An arginine, whose long side chain can both pair with an acid and lie against a hydrophobic neighbor, stood out among the valines, glycines and tyrosines of the site studied here. The target was a pilus assembly protein, and the starting design was a minibinder of 69 residues.

Target sequence: MKHLWAWVGFYLFCGMAQAGPQIGVGVVYDYLDGDKSTYMKRVFNGGTSTAFVKVNILEIIYNEDGTYQEVPLQNQASAMAKDGLMASPARLIVPANGMQGTRLLFMGNRDKERYFRVRFVPVVPEAEDEFAVSAEEREEYKKERVAAGVKVLAGYGTVFFVRPKDTRFETVIDDSASRYVMRNNGNSVLVLDEFKDCAVKKENDCRPTTKHHVMAGRAFSFDKEAGREYRFTLIEGGQSKTVEIKG

Starting binder sequence: SKELLKILEFKKKGRDIKIELFKRKDGNRIIRLEIDDGDYLLLIDIEYDPKKVTEKQAFKIVELIIEIV

Here is the predicted structure of the unmutated complex.
Amino acid sequence: MKHLWAWVGFYLFCGMAQAGPQIGVGVVYDYLDGDKSTYMKRVFNGGTSTAFVKVNILEIIYNEDGTYQEVPLQNQASAMAKDGLMASPARLIVPANGMQGTRLLFMGNRDKERYFRVRFVPVVPEAEDEFAVSAEEREEYKKERVAAGVKVLAGYGTVFFVRPKDTRFETVIDDSASRYVMRNNGNSVLVLDEFKDCAVKKENDCRPTTKHHVMAGRAFSFDKEAGREYRFTLIEGGQSKTVEIKG
Amino acid sequence: SKELLKILEFKKKGRDIKIELFKRKDGNRIIRLEIDDGDYLLLIDIEYDPKKVTEKQAFKIVELIIEIV
């Protein structure tokens, strides 16, 4: 009986998710090179109707204990003192089976790496949302209804890395018999992509593949286990290499 | 504009869950579900007509989404 109710709820959710816009943002981590000030981000719509997408940006402040907080951008004081990441346009109208782009522009100090949450939020448009559509088009969209009087819209909060102007990588490895330690002595985030932890003796016996970001001044480490092997792609900006480690 | 009616925050399966219920000017309700696994965010808005769908029914949809994602 429990699985029957789960199937009923799942069918209702799938039906509602298939009726209307369904946006995608491609990758959920984006990196702005130190010599660049703009980045083109695409928003895709694989749904059956137009997506009206708001782009909202907050700065991420990472604490030493691994927690973080998201703070509003400080861009009120003066136009000449703009600081942070902006999206232009911040409102996207994405046709069914189409895509639209927004330009992410960074202005401000580039001595240290900065981090931003970029929220891509599909909404039912209102006049105050400032979408470039007519009042008639807004009212037509509002009259749309799905079965059971419910509409579900799914969006994403991506992470945007603004690399320092003079980006420098200095990855220090301490690879002992029992422990692997990777320290980021550079000034920009390292990426361990597709980190795999697999049994040597058993084919296809791998733990879930993971991705790790190692921010400047931080470290990634793990204890080696006998009979296991480890593999990942180390990414240092535009350069990558495969790393293989035996337990 | 929207009026905030409720906020719920809790952890489940190692993820931070935030749920906000809004009332829109036209009388519809929006539940905003944020799922944060320490990485990127999944943001889900559930809009419903309170004349057709009860708040309890809408929150059961939210519970199902949390369980399957």

In the starting model, that arginine, R119, formed a salt bridge with the binder's E34. The binder's fourth strand ran alongside the target strand from K151 to G157, joined to it by backbone hydrogen bonds, and a binder helix lay against the target's V150, F10 and F13. All structures and outcomes described here were computed, and none was tested by experiment. Each mutant was made from the running best binder and compared with it.

## Mutant V53N

With V53N, the modelled interface deteriorated. In a binder loop, V53 had rested against the target's G149 and V150, whereas the asparagine reached only V150. A polar amide was probably a poorer partner for this nonpolar patch, and the starting design remained the running best.

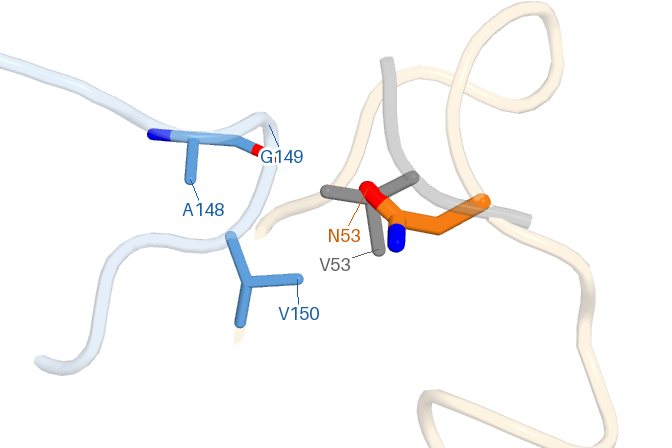
V53N beside the target's G149 and V150, with the old side chain in gray, the new one in orange and target residues in blue. Throughout, dashed lines are the polar contacts of just the one model drawn; the description keeps to bonds found in a majority of the models.

## Mutant L43I/I65T

The pair L43I/I65T improved the modelled interface greatly. On the fourth strand, L43 had lain against the target's R119, G155 and Y156. Isoleucine kept the backbone hydrogen bond to G155 and the packing on R119 and Y156, but traded side-chain contact with G155 for contact with V121. In the helix, T65 gave up the contact I65 had made with the target's F13. Elsewhere, the binder's Y40 gained the target's Y156, and its V53 lost G149.

Isoleucine branches close to the backbone and favors strands, so a snugger fit against V121 was a plausible explanation, although neither mutation was tested alone. Both were carried forward in the new running best.

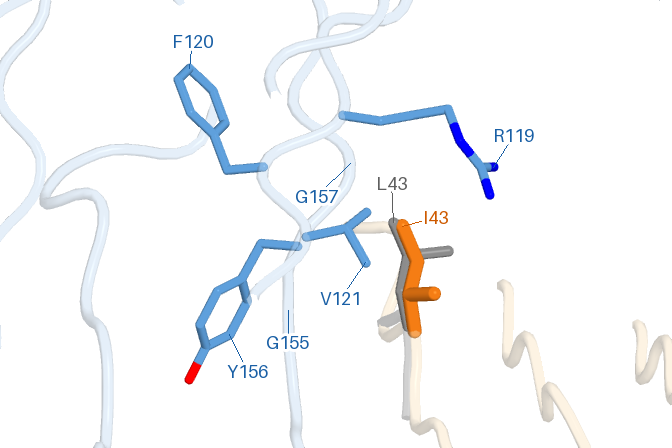
L43I among the target's R119, V121, G155 and Y156.

## Mutant R32W/L41Q

Introducing R32W/L41Q caused the modelled interface to deteriorate. On the third strand, tryptophan removed a positive charge from beside the target's R119 and packed against V121. On the fourth, glutamine kept the leucine's contact with the target's R117 and its backbone bond to G157, and added a hydrogen bond to E70, but no longer packed on G157. The binder's R24 also lost its salt bridge to the target's E126, and its Y40 left Y156. Poorer nonpolar packing at position 41 may have outweighed the gains, but the tryptophan could also have been responsible.

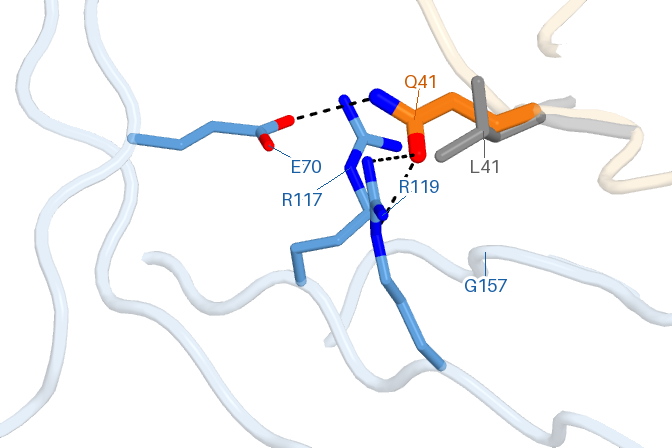
L41Q with the target's E70, R117, R119 and G157.

## Mutant V69M

V69M left the modelled interface essentially unchanged. Neither valine nor methionine made a lasting contact with the target from this last position of the binder, so the longer side chain apparently had little to act on. The mutation was not kept.

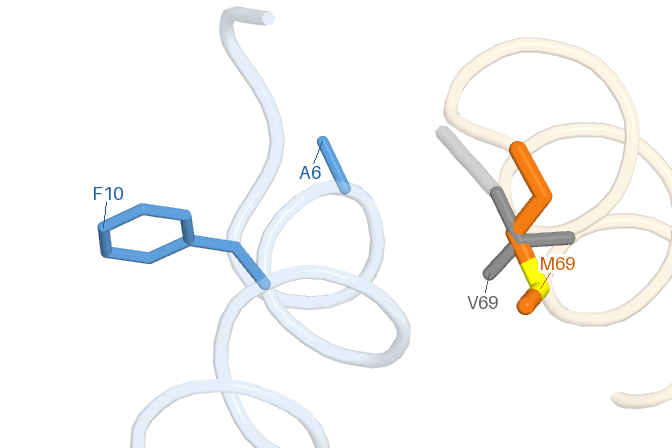
V69M with the target's A6 and F10.

## Mutant D39E/L42K

Under D39E/L42K, the modelled interface held steady. The loop residue D39 had made a backbone hydrogen bond to the target's Y29, and glutamate packed against that tyrosine instead. On the fourth strand, lysine took over the leucine's contact with the target's Y156, presumably through the hydrocarbon part of its side chain. The binder's D36 gained a salt bridge with the target's R117 but also approached the like-charged E70, and its K60 met the target's W5. These exchanges brought no net benefit, and the running best stood.

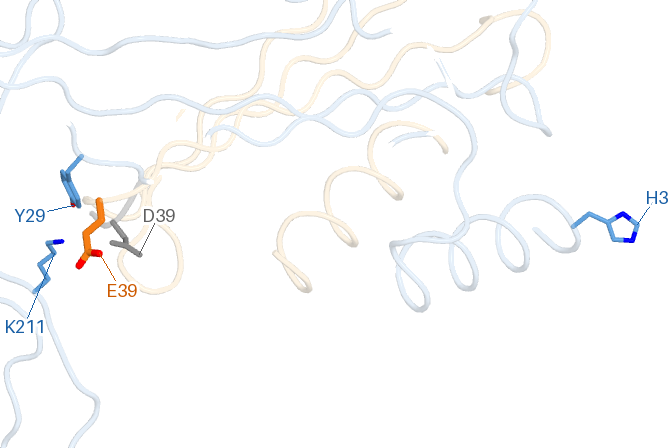
D39E near the target's H3, Y29 and K211.

## Mutant D45L/I61L

The modelled interface deteriorated with D45L/I61L. Leucine at position 45, in the fourth strand, preserved the backbone bond to the target's L153 and packed on V121, while the binder's I43 lost its own contact with that valine. In the helix, L61 still touched the target's F13 but lacked the isoleucine's contact with V150. Either loss could have mattered, and the new contact with V121 seemed merely to replace an existing one.

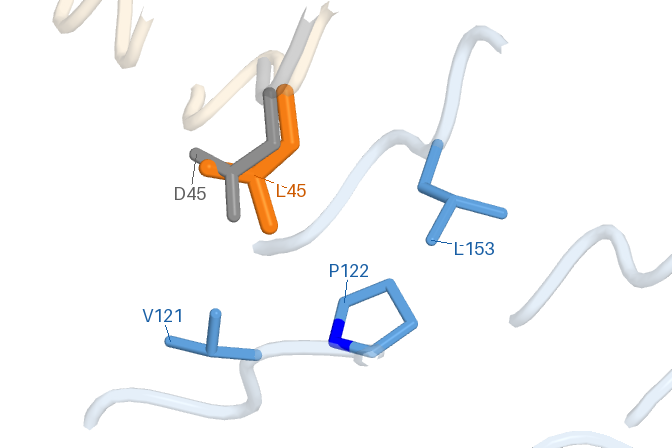
D45L beside the target's V121, P122 and L153.

## Mutant R24Y

R24Y made no appreciable difference to the modelled interface. From the second strand, the arginine had formed a salt bridge with the target's E126, whereas tyrosine found no stable partner. The bridge therefore appeared dispensable, as ion pairs exposed to water often are, and was unlikely by itself to explain the result of R32W/L41Q. The running best kept R24.

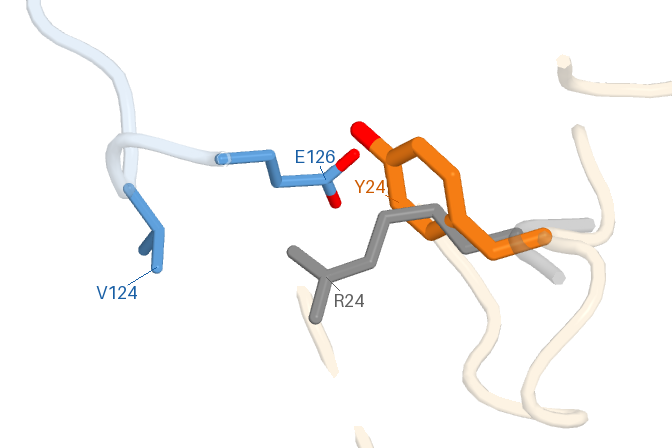
R24Y with the target's V124 and E126.

## Mutant D45N

On introducing D45N, the modelled interface deteriorated. Asparagine is nearly the same size as aspartate but uncharged, and it retained the backbone bond to the target's L153. The only other difference was a gained contact between the binder's I44 and the target's A154. The contacts thus did not explain the result, although it suggested that the charge of D45 mattered.

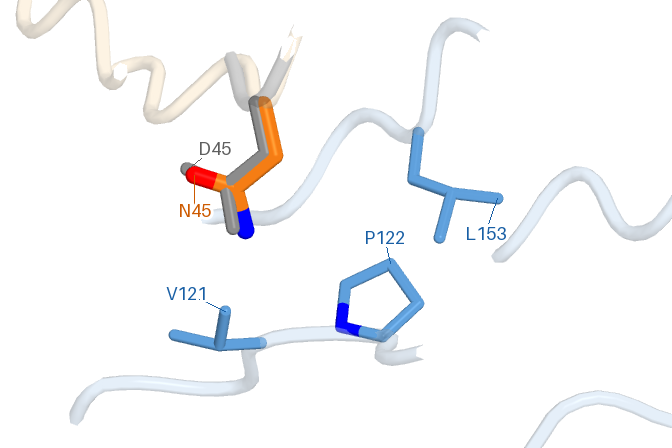
D45N next to the target's V121, P122 and L153.

## Mutant D45E

D45E made the modelled interface deteriorate sharply. Glutamate retained both the negative charge and the backbone bond to the target's L153, but the binder's I43 lost its packing on V121, as it had in D45L/I61L. The extra methylene may have disturbed the fit between the strands. Taken with D45N, this implied that neither size nor charge alone was enough, and that the position favored aspartate's combination of the two.

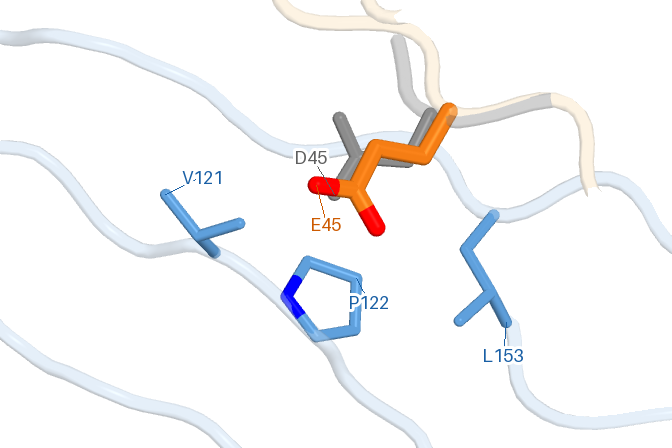
D45E alongside the target's V121, P122 and L153.

## Mutant Y48L/L64Q

For Y48L/L64Q, the modelled interface deteriorated. At the end of the fourth strand, Y48 had only grazed the target's G149 and V150, whereas leucine packed on V150. In the helix, Q64 met the target's W5, where L64 had had no regular partner. The binder's R24 also gained contacts with the target's V124, E126 and D129. Against these additions, the binder's I43 again lost V121, which hinted that the fit of the central strand counted for more than peripheral contacts.

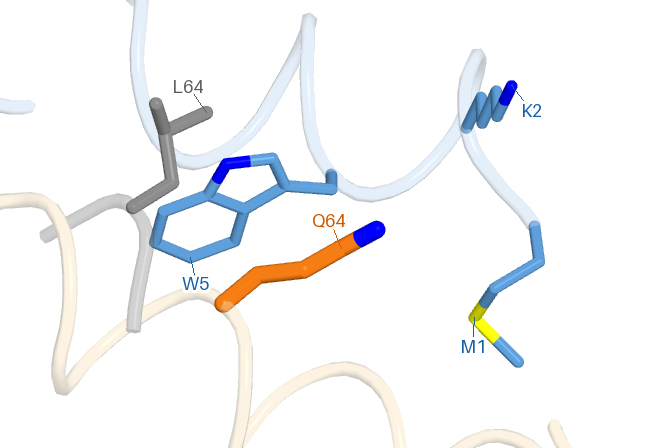
L64Q near the target's M1, K2 and W5, with the old binder superimposed on the new pose.

## Mutant D39Y/L42H

With D39Y/L42H, the modelled interface was much as before. Tyrosine in the loop kept the backbone hydrogen bond to the target's Y29 and added packing on V28 and Y29. On the fourth strand, histidine only brushed the target's G155 and Y156, where leucine had sat against Y156, and the binder's I44 gained A154. The changes may have offset one another, or both positions may simply have been tolerant. Neither mutation was retained.

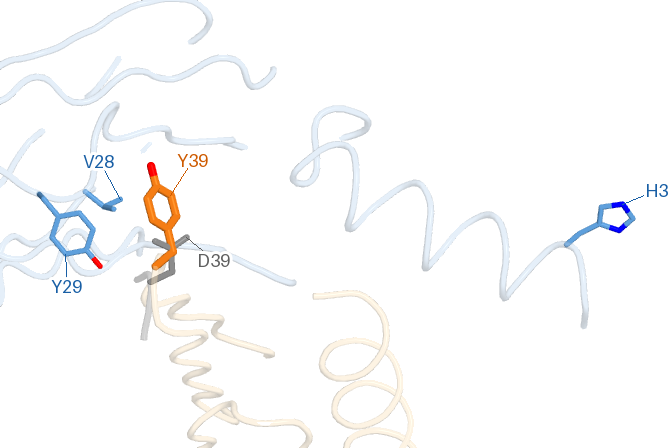
D39Y with the target's H3, V28 and Y29.

## Mutant D36L

D36L improved the modelled interface. On the third strand, aspartate had been hydrogen-bonded to the target's Y68, whereas leucine made only glancing contact with Y68 and R117. The binder's I43 also lost its packing on the target's Y156, so the contacts offered no direct explanation. Possibly the hydrogen bond had not repaid the cost of holding a charge at the interface, particularly near the target's E70, which D36 had approached in some earlier models. The mutation joined L43I/I65T in the running best.

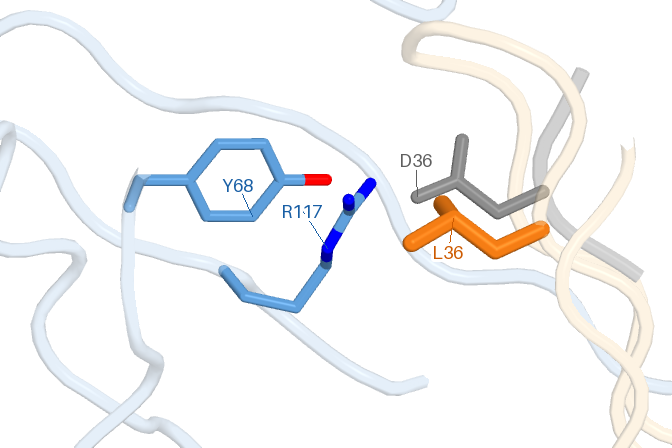
D36L beside the target's Y68 and R117.

## Mutant S1G

The modelled interface was practically unaffected by S1G. Serine at the binder's N-terminus had formed a hydrogen bond to the target's E128, and glycine made one through its backbone. The hydroxyl therefore seemed unnecessary, and the running best was left as it was.

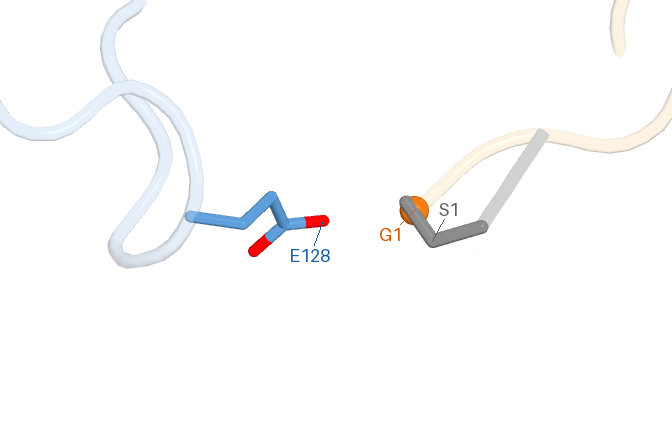
S1G with the target's E128.

## Mutant E34W/L41S

A large deterioration of the modelled interface followed E34W/L41S. On the third strand, tryptophan lay against the target's R119 but could not replace the glutamate's salt bridge. On the fourth, serine kept the backbone bond to the target's G157 but lost the leucine's packing on R117 and G157. The binder's D39 also lost a hydrogen bond to the target's Y29, and its R24 lost the bridge to E126. Removing a charge partner and nonpolar cover from the neighboring target arginines was the likely cause, although the share of each mutation was unknown.

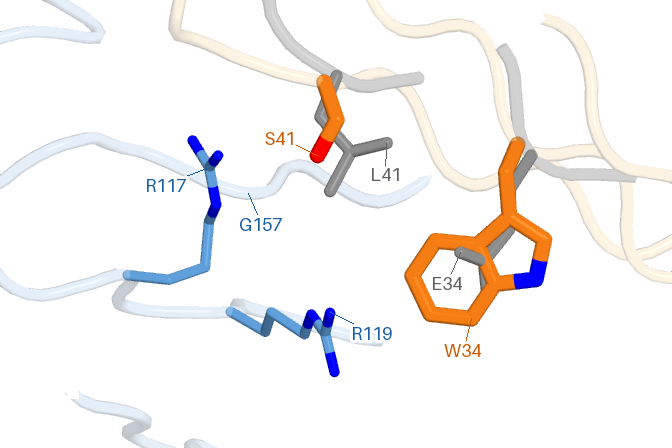
E34W and L41S with the target's R117, R119 and G157.

## Mutant S1R/I46E

S1R/I46E led the modelled interface to deteriorate. Like glycine before it, arginine at the N-terminus bonded to the target's E128 through its backbone. On the fourth strand, I46 had packed on the target's V152, whereas glutamate lost that contact and touched V150. A carboxylate beside these valines was the more probable cause, given the earlier tolerance of position 1, though I46E was not tested separately.

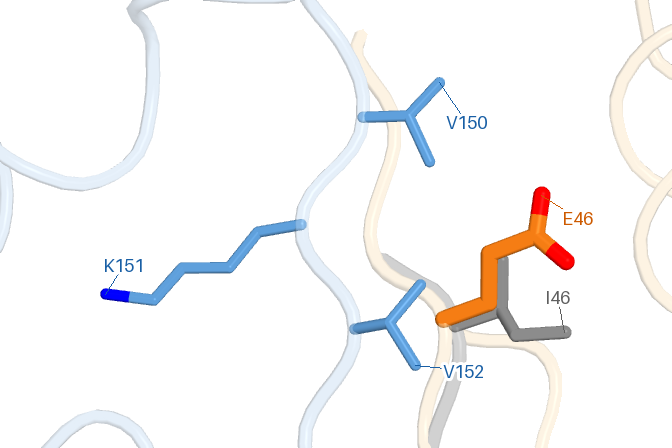
I46E against the target's V150, K151 and V152.

## Mutant D45R/E47Q

The modelled interface deteriorated under D45R/E47Q. Both fourth-strand positions kept their backbone bonds, to the target's L153 and K151 respectively, while R45 added contact with V123 and Q47 with V124. The binder's I43 and Y48 also gained packing on the target's Y156 and V150. These additions did not account for the outcome, which was nevertheless consistent with the other replacements of D45. A role for E47Q could not be excluded.

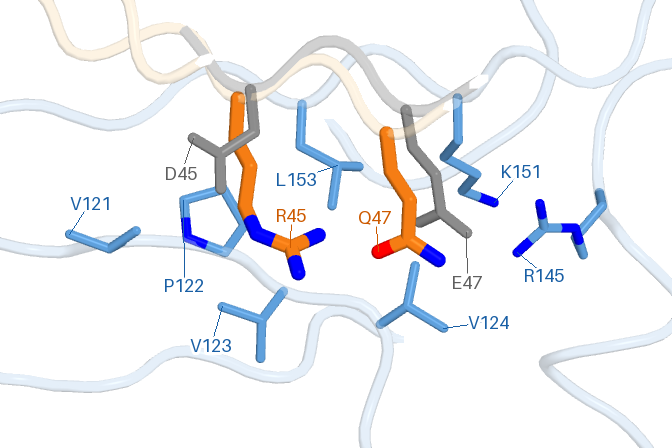
D45R and E47Q near the target's V123, V124, K151 and L153.

## The final design

The best design overall carried D36L/L43I/I65T. Its interface was predicted with confidence and was greatly improved over that of the starting model.

Final binder sequence: SKELLKILEFKKKGRDIKIELFKRKDGNRIIRLEILDGDYLLIIDIEYDPKKVTEKQAFKIVELTIEIV

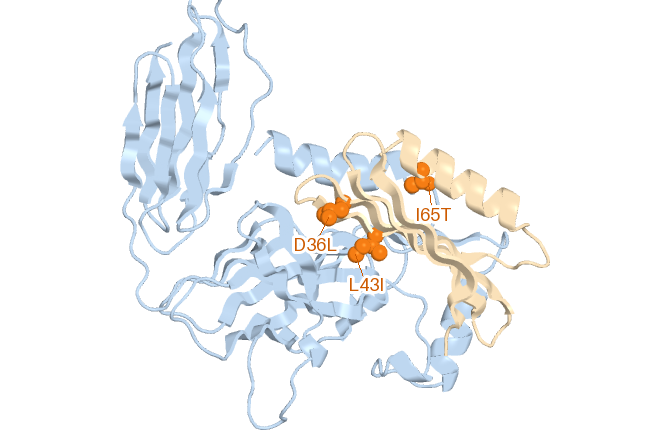
The final complex, with the target in pale blue, the binder in pale orange and the side chains changed by D36L/L43I/I65T as orange spheres.

The predictions favored a binder that paired with the target strand, with backbone bonds from binder positions 41, 43, 45 and 47 to the target's G157, G155, L153 and K151. Those bonds persisted even in poorer mutants, so side chains appeared to decide the fit. The preferred pattern was hydrophobic, with the binder's L41 on the target's R117 and G157, I43 on R119 and V121, I46 on V152, and V53 and I61 on V150. It also included the binder's E34 opposite the target's R119, although much of this evidence came from double mutants. Single mutations supported leucine over aspartate at position 36, valine over asparagine at 53 and aspartate at 45, where no replacement did as well.

Binder positions 1, 24, 39, 42 and 69 tolerated some change without benefit. The models argued against polar side chains at 41, 46 and 53, against replacing D45, and against gaining peripheral contacts at the expense of the packing between the binder's I43 and the target's V121.